The target is a transcriptional regulator from Gammaproteobacteria.

Target sequence: MRNSTASQKKQSKGSSGNWHRADIVAALHKRGLTLASLSRSHGLAPRTLNNALERHYPRAERIIAGALDTIPETLWPERYELKTGQKSK

Starting nanobody, numbered sequentially along the chain: EVQLVESGGGLVQPGRSLTLSCAASGFIFEYAALGWYRQAPGKQRELVAAIDFDGAIYADSVKGRFTISRDNAKNSIYLQMNSLRPEDTALYYCARGVILDGGLRVSYWGQGTQVTVSS

The two are predicted to dock like this:
Amino acid sequence: MRNSTASQKKQSKGSSGNWHRADIVAALHKRGLTLASLSRSHGLAPRTLNNALERHYPRAERIIAGALDTIPETLWPERYELKTGQKSK
Amino acid sequence: EVQLVESGGGLVQPGRSLTLSCAASGFIFEYAALGWYRQAPGKQRELVAAIDFDGAIYADSVKGRFTISRDNAKNSIYLQMNSLRPEDTALYYCARGVILDGGLRVSYWGQGTQVTVSS
């Protein structure tokens, strides 16, 4: 029984790992939003927010996180991991 | 639970100023989009201003007279209303949502604070 195999931690909302890009897009879609519509609404080119799915991009991350009623550290904890006495922004 | 509590409404003379406040709780405020709508008697609710961390938008009817601001430390937004006119008379609502398509798509409303501009 394949469904009885546990330990699938790739799904989006684990506190120890970044959300999968597909789960971020789906979460926006469930709220009637797209990365393109958010980009346009913030005066950005339609694909600009997509860059946050690829790499650390604080402005885009904040826009996406705000739209999902959360903070960037929840969506991309690995990008914001604490270092000795400091926190990346 | 999300709460939005407006204050600062009242009766003022034309040409005077008034500041509205909205204290927010029950959600992560830092990157949220919030704003002000108003509804005059017999009219539809209309956007006044909205703000997120990235910028602010204003209705054409209030540009140059009203300023929206936010204070993340106090989980609050404000509306500074200068040069008030009788046409600004309305029930003013704090709102939370997403900035989209030149407006604010609202998820939560406050209960409103009345502003009356009359001689």

All structures and outcomes here are computed predictions, and none has been checked by experiment.

## Trial 1: positions 28 and 101

Ile28Arg and Asp101Glu make predicted affinity fall sharply, so the starting nanobody remains the parent sequence. Binder Ile28, in CDR1, rests against target Thr70 and Ile71, while Asp101, in CDR3, makes a backbone hydrogen bond with target Ser41. The variant cannot be placed reliably on the target. A charged arginine may suit the Ile71 surface poorly, but the two mutations cannot be judged separately.

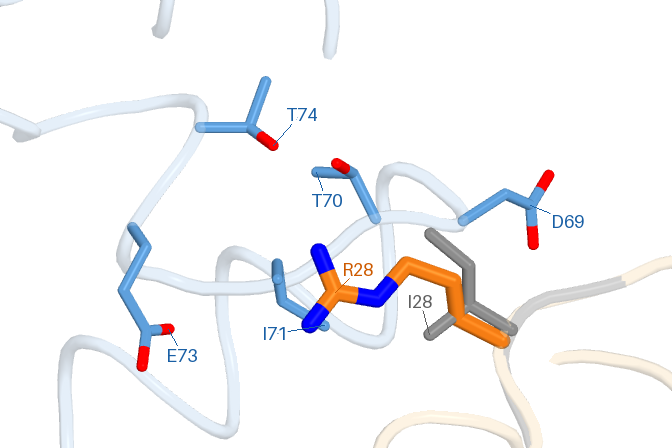
Ile28Arg overlaid on the parent pose near target Thr70 and Ile71, with the old side chain gray, the new one orange and target residues blue. In every panel, a dashed line is a polar contact in that particular model; the text follows the consensus of the predictions, so the two can differ.

## Trial 2: positions 31 and 105

With Tyr31Thr and Arg105Ser, predicted affinity falls far below that of the parent sequence. The binder's Tyr31 ring lies against target Arg62, Ile71 and Pro72, and its Arg105 touches target Leu33 and hydrogen-bonds to the backbone of target Arg31. Both replacements are much shorter and may fail to reach these partners, though no dependable pose emerges to confirm it.

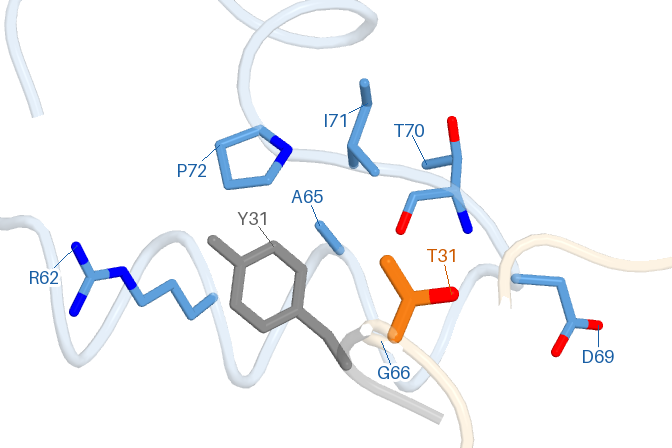
Tyr31Thr overlaid on the parent pose beside target Arg62, Ile71 and Pro72.

## Trial 3: positions 53 and 96

Pairing Phe53Leu with Arg96Tyr brings a large fall in predicted affinity. In the parent sequence, Phe53 of CDR2 sits on target Arg62 and Ile63, and Arg96 of CDR3 forms a salt bridge with target Asp69. The variant's binding mode is uncertain, but leucine offers less flat surface than phenylalanine, and tyrosine cannot supply the positive charge.

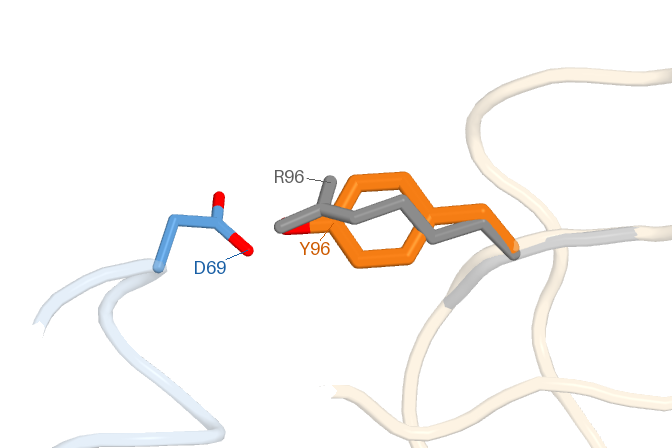
Arg96Tyr superimposed on the parent pose next to target Asp69.

## Trial 4: positions 33 and 52

Ala33Gly and Asp52Ser raise predicted affinity, and both are carried forward in the new parent sequence. Binder position 33 has no stable target contact before or after. Binder Asp52 hydrogen-bonds to target His42, whereas Ser52 only grazes it, and binder Asp54 also loses its contact with that histidine.

In exchange, binder Phe53 gains contact with target Arg59, and binder Val98 with target Ala67. The smaller residues may let the loops settle differently, or removing a charge near Asp54 may help. Neither mutation can take the credit alone.

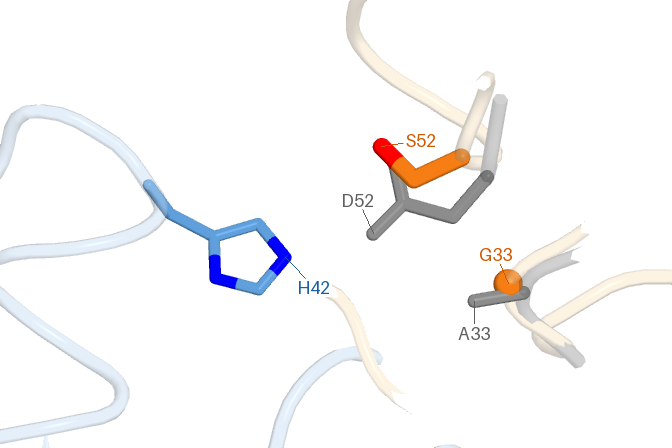
Asp52Ser and Ala33Gly, shown with target His42.

## Trial 5: positions 53 and 96

Phe53Leu returns alongside Arg96Lys, and predicted affinity falls steeply. Binder Phe53 now lies against target Arg59, Arg62 and Ile63, and binder Arg96 still pairs with target Asp69. Although the mutations preserve hydrophobicity and charge respectively, they yield no trustworthy pose. This suggests that the ring's shape, the arginine's geometry or both matter.

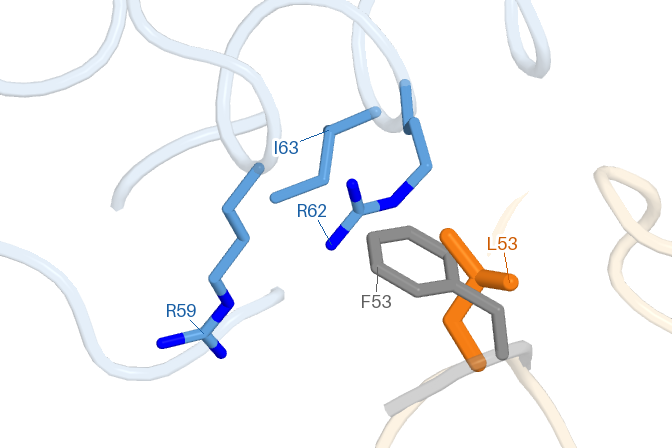
Phe53Leu beside target Arg59, Arg62 and Ile63.

## Trial 6: positions 53 and 105

The combination of Phe53Trp and Arg105Gln lowers predicted affinity greatly. Tryptophan keeps an aromatic face but may be too bulky for the place phenylalanine occupies against target Arg59, Arg62 and Ile63. Glutamine is shorter than binder Arg105, which in this parent sequence hydrogen-bonds to the target backbone at Arg31 and Gly32. The new contacts cannot be assigned with confidence.

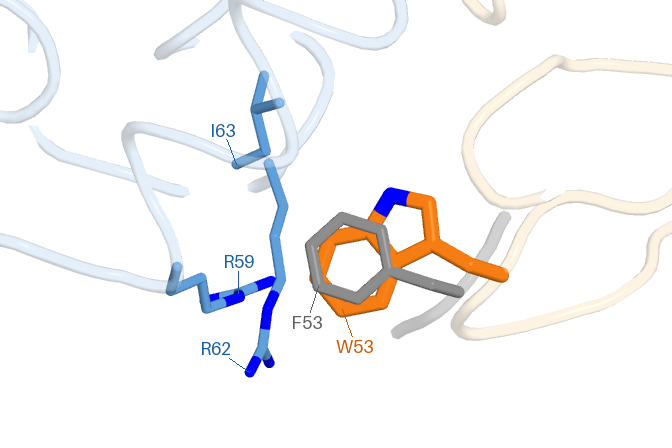
Phe53Trp with target Arg59, Arg62 and Ile63.

## Trial 7: positions 31 and 54

After Tyr31His and Asp54Gln, predicted affinity is much lower. Histidine offers a smaller, more polar ring where binder Tyr31 covers target Arg62, Ile71 and Pro72. Neutral glutamine cannot reproduce the salt bridge from binder Asp54 to target Arg59. Either loss could explain why the modelled complex becomes poorly defined.

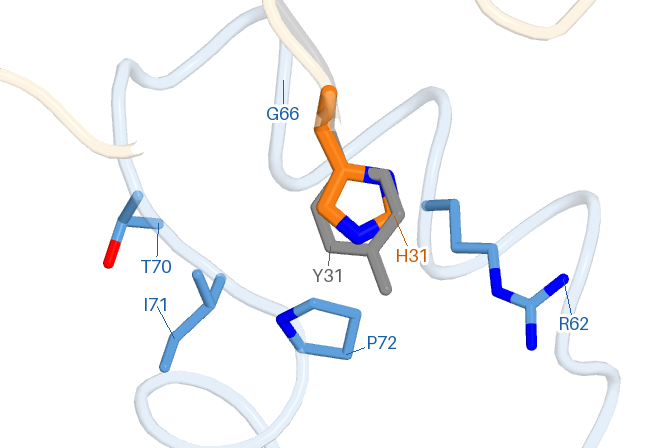
Tyr31His overlaid on the parent pose near target Arg62, Ile71 and Pro72.

## Trial 8: positions 53 and 107

Phe53Pro with Ser107Thr sends predicted affinity down sharply. Binder Ser107 has no lasting contact with the target, so suspicion falls on the proline, which removes the ring lying against target Arg59, Arg62 and Ile63 and constrains the CDR2 backbone. Without a reliable pose, an indirect effect of Thr107 remains possible.

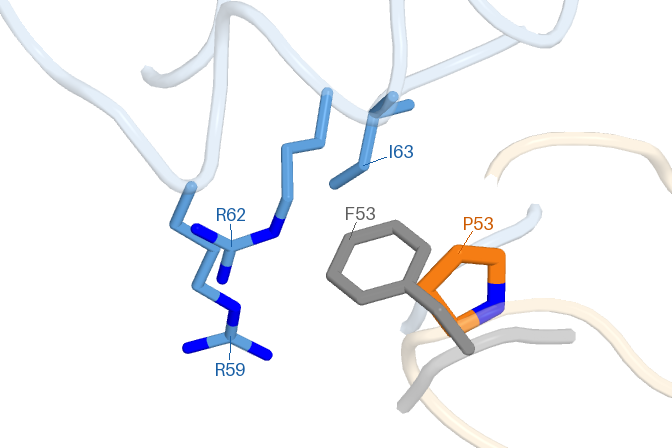
Phe53Pro next to target Arg59, Arg62 and Ile63.

## Trial 9: positions 100 and 105

Leu100Met and Arg105Glu produce a large drop in predicted affinity. Binder Leu100 nestles against target Leu33 and Ser37, and the more flexible methionine may fit there less well. Glutamate reverses the charge at binder position 105 and cannot donate arginine's hydrogen bonds to the backbone of target Arg31 and Gly32. How the variant would dock is unresolved.

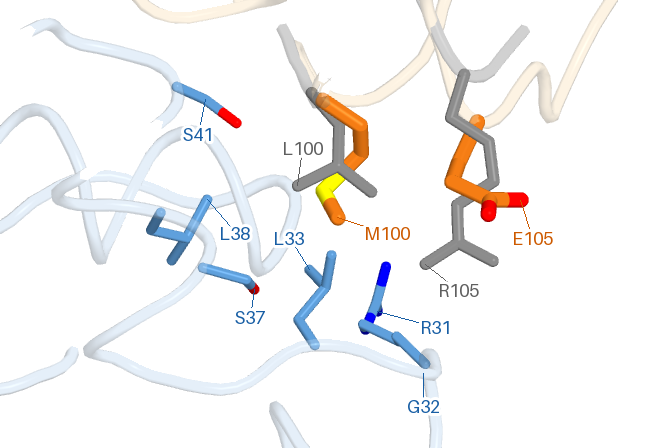
Leu100Met and Arg105Glu with target Arg31, Gly32, Leu33 and Ser37.

## Trial 10: positions 99 and 100

When Ile99Ser and Leu100Tyr are introduced, predicted affinity falls heavily. In the parent sequence these neighbouring CDR3 residues present aliphatic surface, Ile99 to target His42 and Leu100 to target Leu33 and Ser37. Serine removes much of that surface at one position, and tyrosine may crowd the other, though the variant's placement is too uncertain to tell.

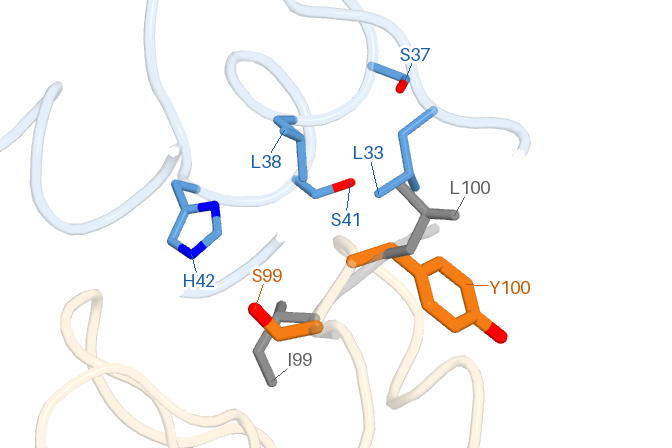
Leu100Tyr and Ile99Ser overlaid on the parent pose near target Leu33, Ser37 and His42.

## Trial 11: positions 96 and 99

Arg96Tyr and Ile99Trp leave predicted affinity far below the parent sequence's. Tyrosine again removes the binder charge that pairs with target Asp69, while tryptophan puts a much larger group where isoleucine meets target His42. No convincing complex is predicted, and lost charge pairing and crowding are both plausible causes.

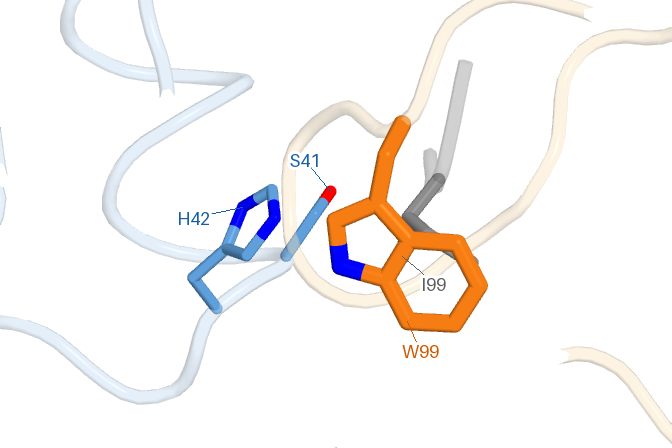
Ile99Trp superimposed on the parent pose beside target Ser41 and His42.

## Trial 12: positions 31 and 54

With Tyr31Arg and Asp54Lys, predicted affinity plunges. Binder Tyr31 normally contacts target Arg62, Ile71 and Pro72, and binder Asp54 pairs with target Arg59. Each mutation therefore brings a positive charge toward a target arginine. Repulsion, added to the loss of the ring and the salt bridge, is a reasonable inference, although there is no firm pose to inspect.

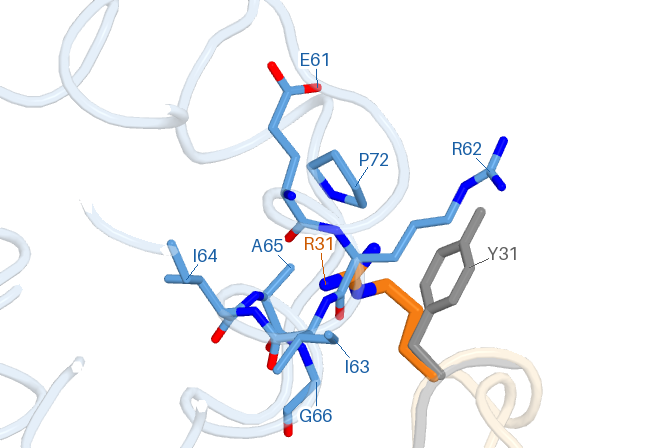
Tyr31Arg overlaid on the parent pose near target Arg62, Gly66 and Pro72.

## Trial 13: positions 52 and 55

Ser52Asn and Gly55Leu make predicted affinity rise sharply, and this variant, which retains Gly33, becomes the parent sequence. Where binder Ser52 only brushes target His42, Asn52 forms a hydrogen bond to it. Binder Leu55 lies against the same histidine, which the glycine does not steadily reach. Binder Asp54 also regains its contact with His42, while Phe53 loses its contact with target Arg59.

The likely benefit is a more complete enclosure of the histidine. Asparagine restores a hydrogen bond without the charge of the original aspartate, and leucine adds nonpolar cover. Their separate contributions are unknown.

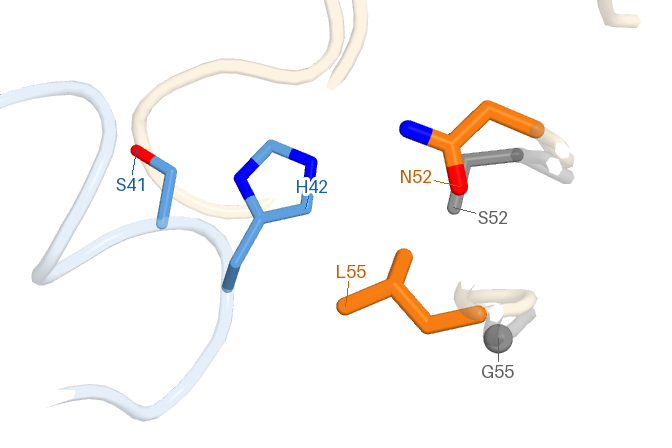
Ser52Asn and Gly55Leu beside target Ser41 and His42.

## Trial 14: positions 52 and 98

Asn52Lys together with Val98Leu causes a steep fall in predicted affinity. Lysine is long and charged, a poor substitute for the compact amide that hydrogen-bonds to target His42. Binder Val98 fits against target Leu33 and Ala67, where there may be no room for leucine's extra carbon. The variant has no well-defined pose to distinguish these explanations.

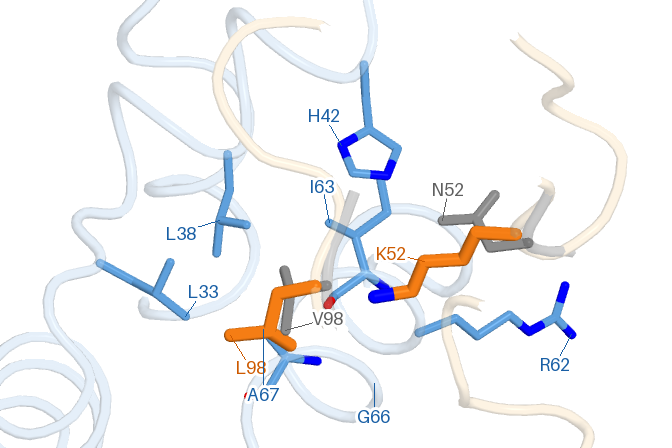
Val98Leu and Asn52Lys overlaid on the parent pose with target Leu33, His42 and Ala67.

## Trial 15: positions 55 and 96

Leu55Tyr and Arg96Lys lower predicted affinity by a wide margin. Yet binder Tyr55 still lies against target His42 and adds a hydrogen bond to the backbone of target Ser41, and binder Lys96 keeps the salt bridge to target Asp69. Binder Phe53 even regains target Arg59.

The losses are at binder Asp54 and Ile99, which both give up contact with His42. Disturbed packing around the histidine may outweigh the new bond, though the contacts do not fully explain so large a fall.

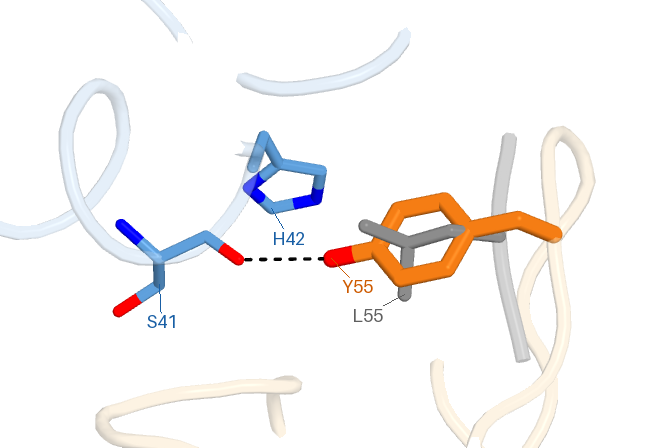
Leu55Tyr with target Ser41 and His42.

## Trial 16: positions 96 and 99

With Arg96Asn and Ile99Leu, predicted affinity falls. Binder Asn96 makes no stable target contact, so the salt bridge to target Asp69 is gone. Binder Leu99 only skims target Leu38, Ser41 and His42, whereas isoleucine rests on the histidine. Nearby, binder Asp101 gains packing against Ser41, and binder Leu100 loses target Ser37. The missing salt bridge and a looser CDR3 fit could both contribute.

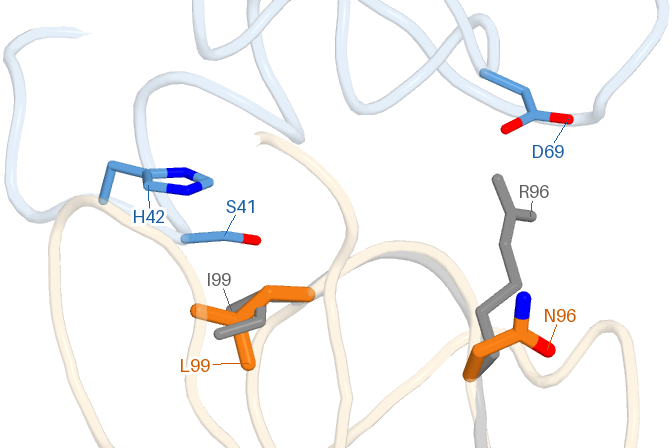
Ile99Leu and Arg96Asn with target Ser41, His42 and Asp69.

## Trial 17: positions 55 and 105

Leu55Ile and Arg105Ser leave predicted affinity essentially unchanged, and the parent sequence is kept. Binder Ile55 covers target His42 as leucine does, while Ser105 loses the hydrogen bonds to the backbone of target Arg31 and Gly32. Those bonds therefore seem dispensable here, unless isoleucine compensates for them. This points to Tyr31Thr as the likelier cause of the fall in trial 2, although that trial has a different parent sequence.

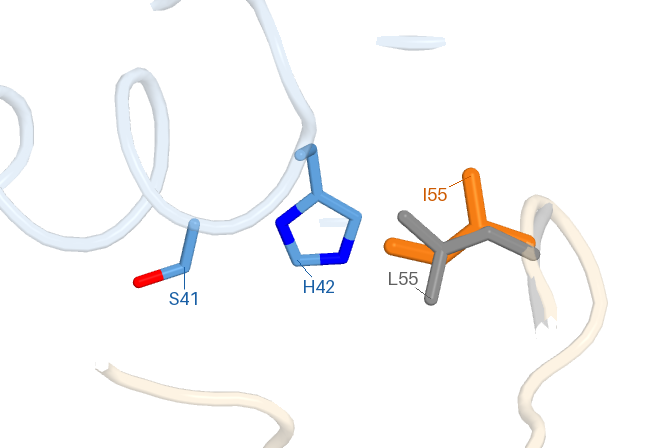
Leu55Ile next to target Ser41 and His42.

## Trial 18: positions 54 and 105

Asp54His and Arg105Gly cut predicted affinity severely. Binder Asp54 touches target His42 and forms a salt bridge with target Arg59, which histidine cannot replace, and the variant has no reliable placement. Since serine is tolerated at binder position 105, losing the aspartate is the likelier cause, but glycine could also make CDR3 too flexible.

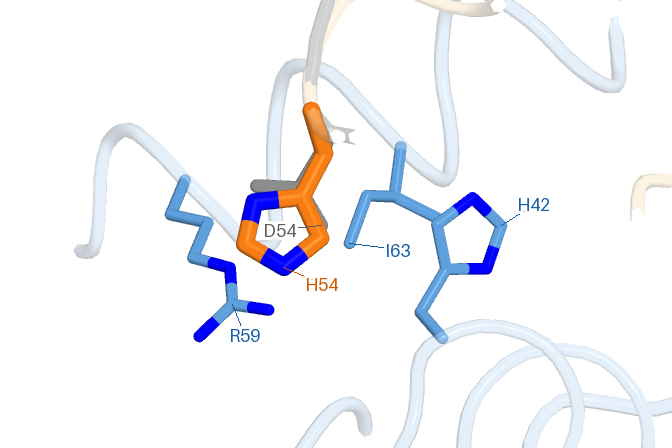
Asp54His overlaid on the parent pose near target His42, Arg59 and Ile63.

## The resulting design

The best design is that of trial 13. It differs from the start by Ala33Gly, Asp52Asn (by way of serine) and Gly55Leu. Its predicted affinity is far higher than the starting nanobody's, and its interface is modelled with confidence.

Final sequence: EVQLVESGGGLVQPGRSLTLSCAASGFIFEYAGLGWYRQAPGKQRELVAAINFDLAIYADSVKGRFTISRDNAKNSIYLQMNSLRPEDTALYYCARGVILDGGLRVSYWGQGTQVTVSS

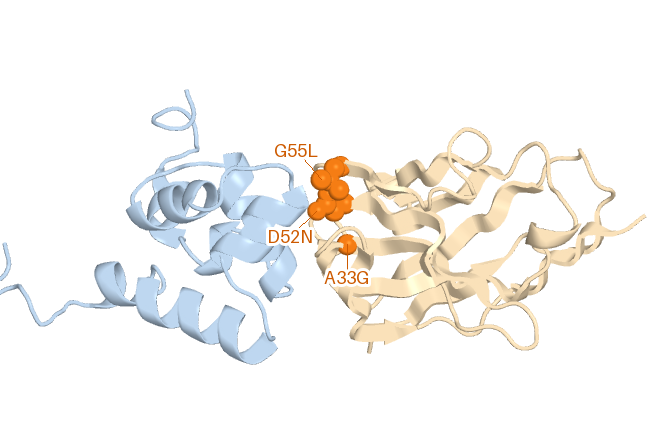
The whole final complex, with the target pale blue, the binder pale orange and the side chains that differ from the start as orange spheres.

## What the target wants from a binder

The predictions favor a binder that surrounds target His42, with a neutral hydrogen-bonding asparagine at 52, a branched aliphatic leucine or isoleucine at 55, and support from Asp54 and Ile99. They also favor complementary charges, with binder Asp54 facing target Arg59 and binder Arg96 facing target Asp69. Lysine can keep the latter salt bridge, but both variants containing Lys96 fare much worse.

Elsewhere, the preferred binder keeps aromatic Tyr31 against target Arg62, Ile71 and Pro72, and Phe53 against target Arg62 and Ile63. Its aliphatic Ile28 covers target Thr70 and Ile71, while its Val98 and Leu100 meet target Leu33. Binder Arg105 appears more open to substitution, at least by serine.

The predictions argue against positive charges at binder positions 28, 31, 52 and 54, against replacing the rings at 31 and 53 or the salt-bridging residues, and against bulkier side chains at 55 and 98 to 100. Because every trial changes two residues, these preferences for individual positions remain inferences.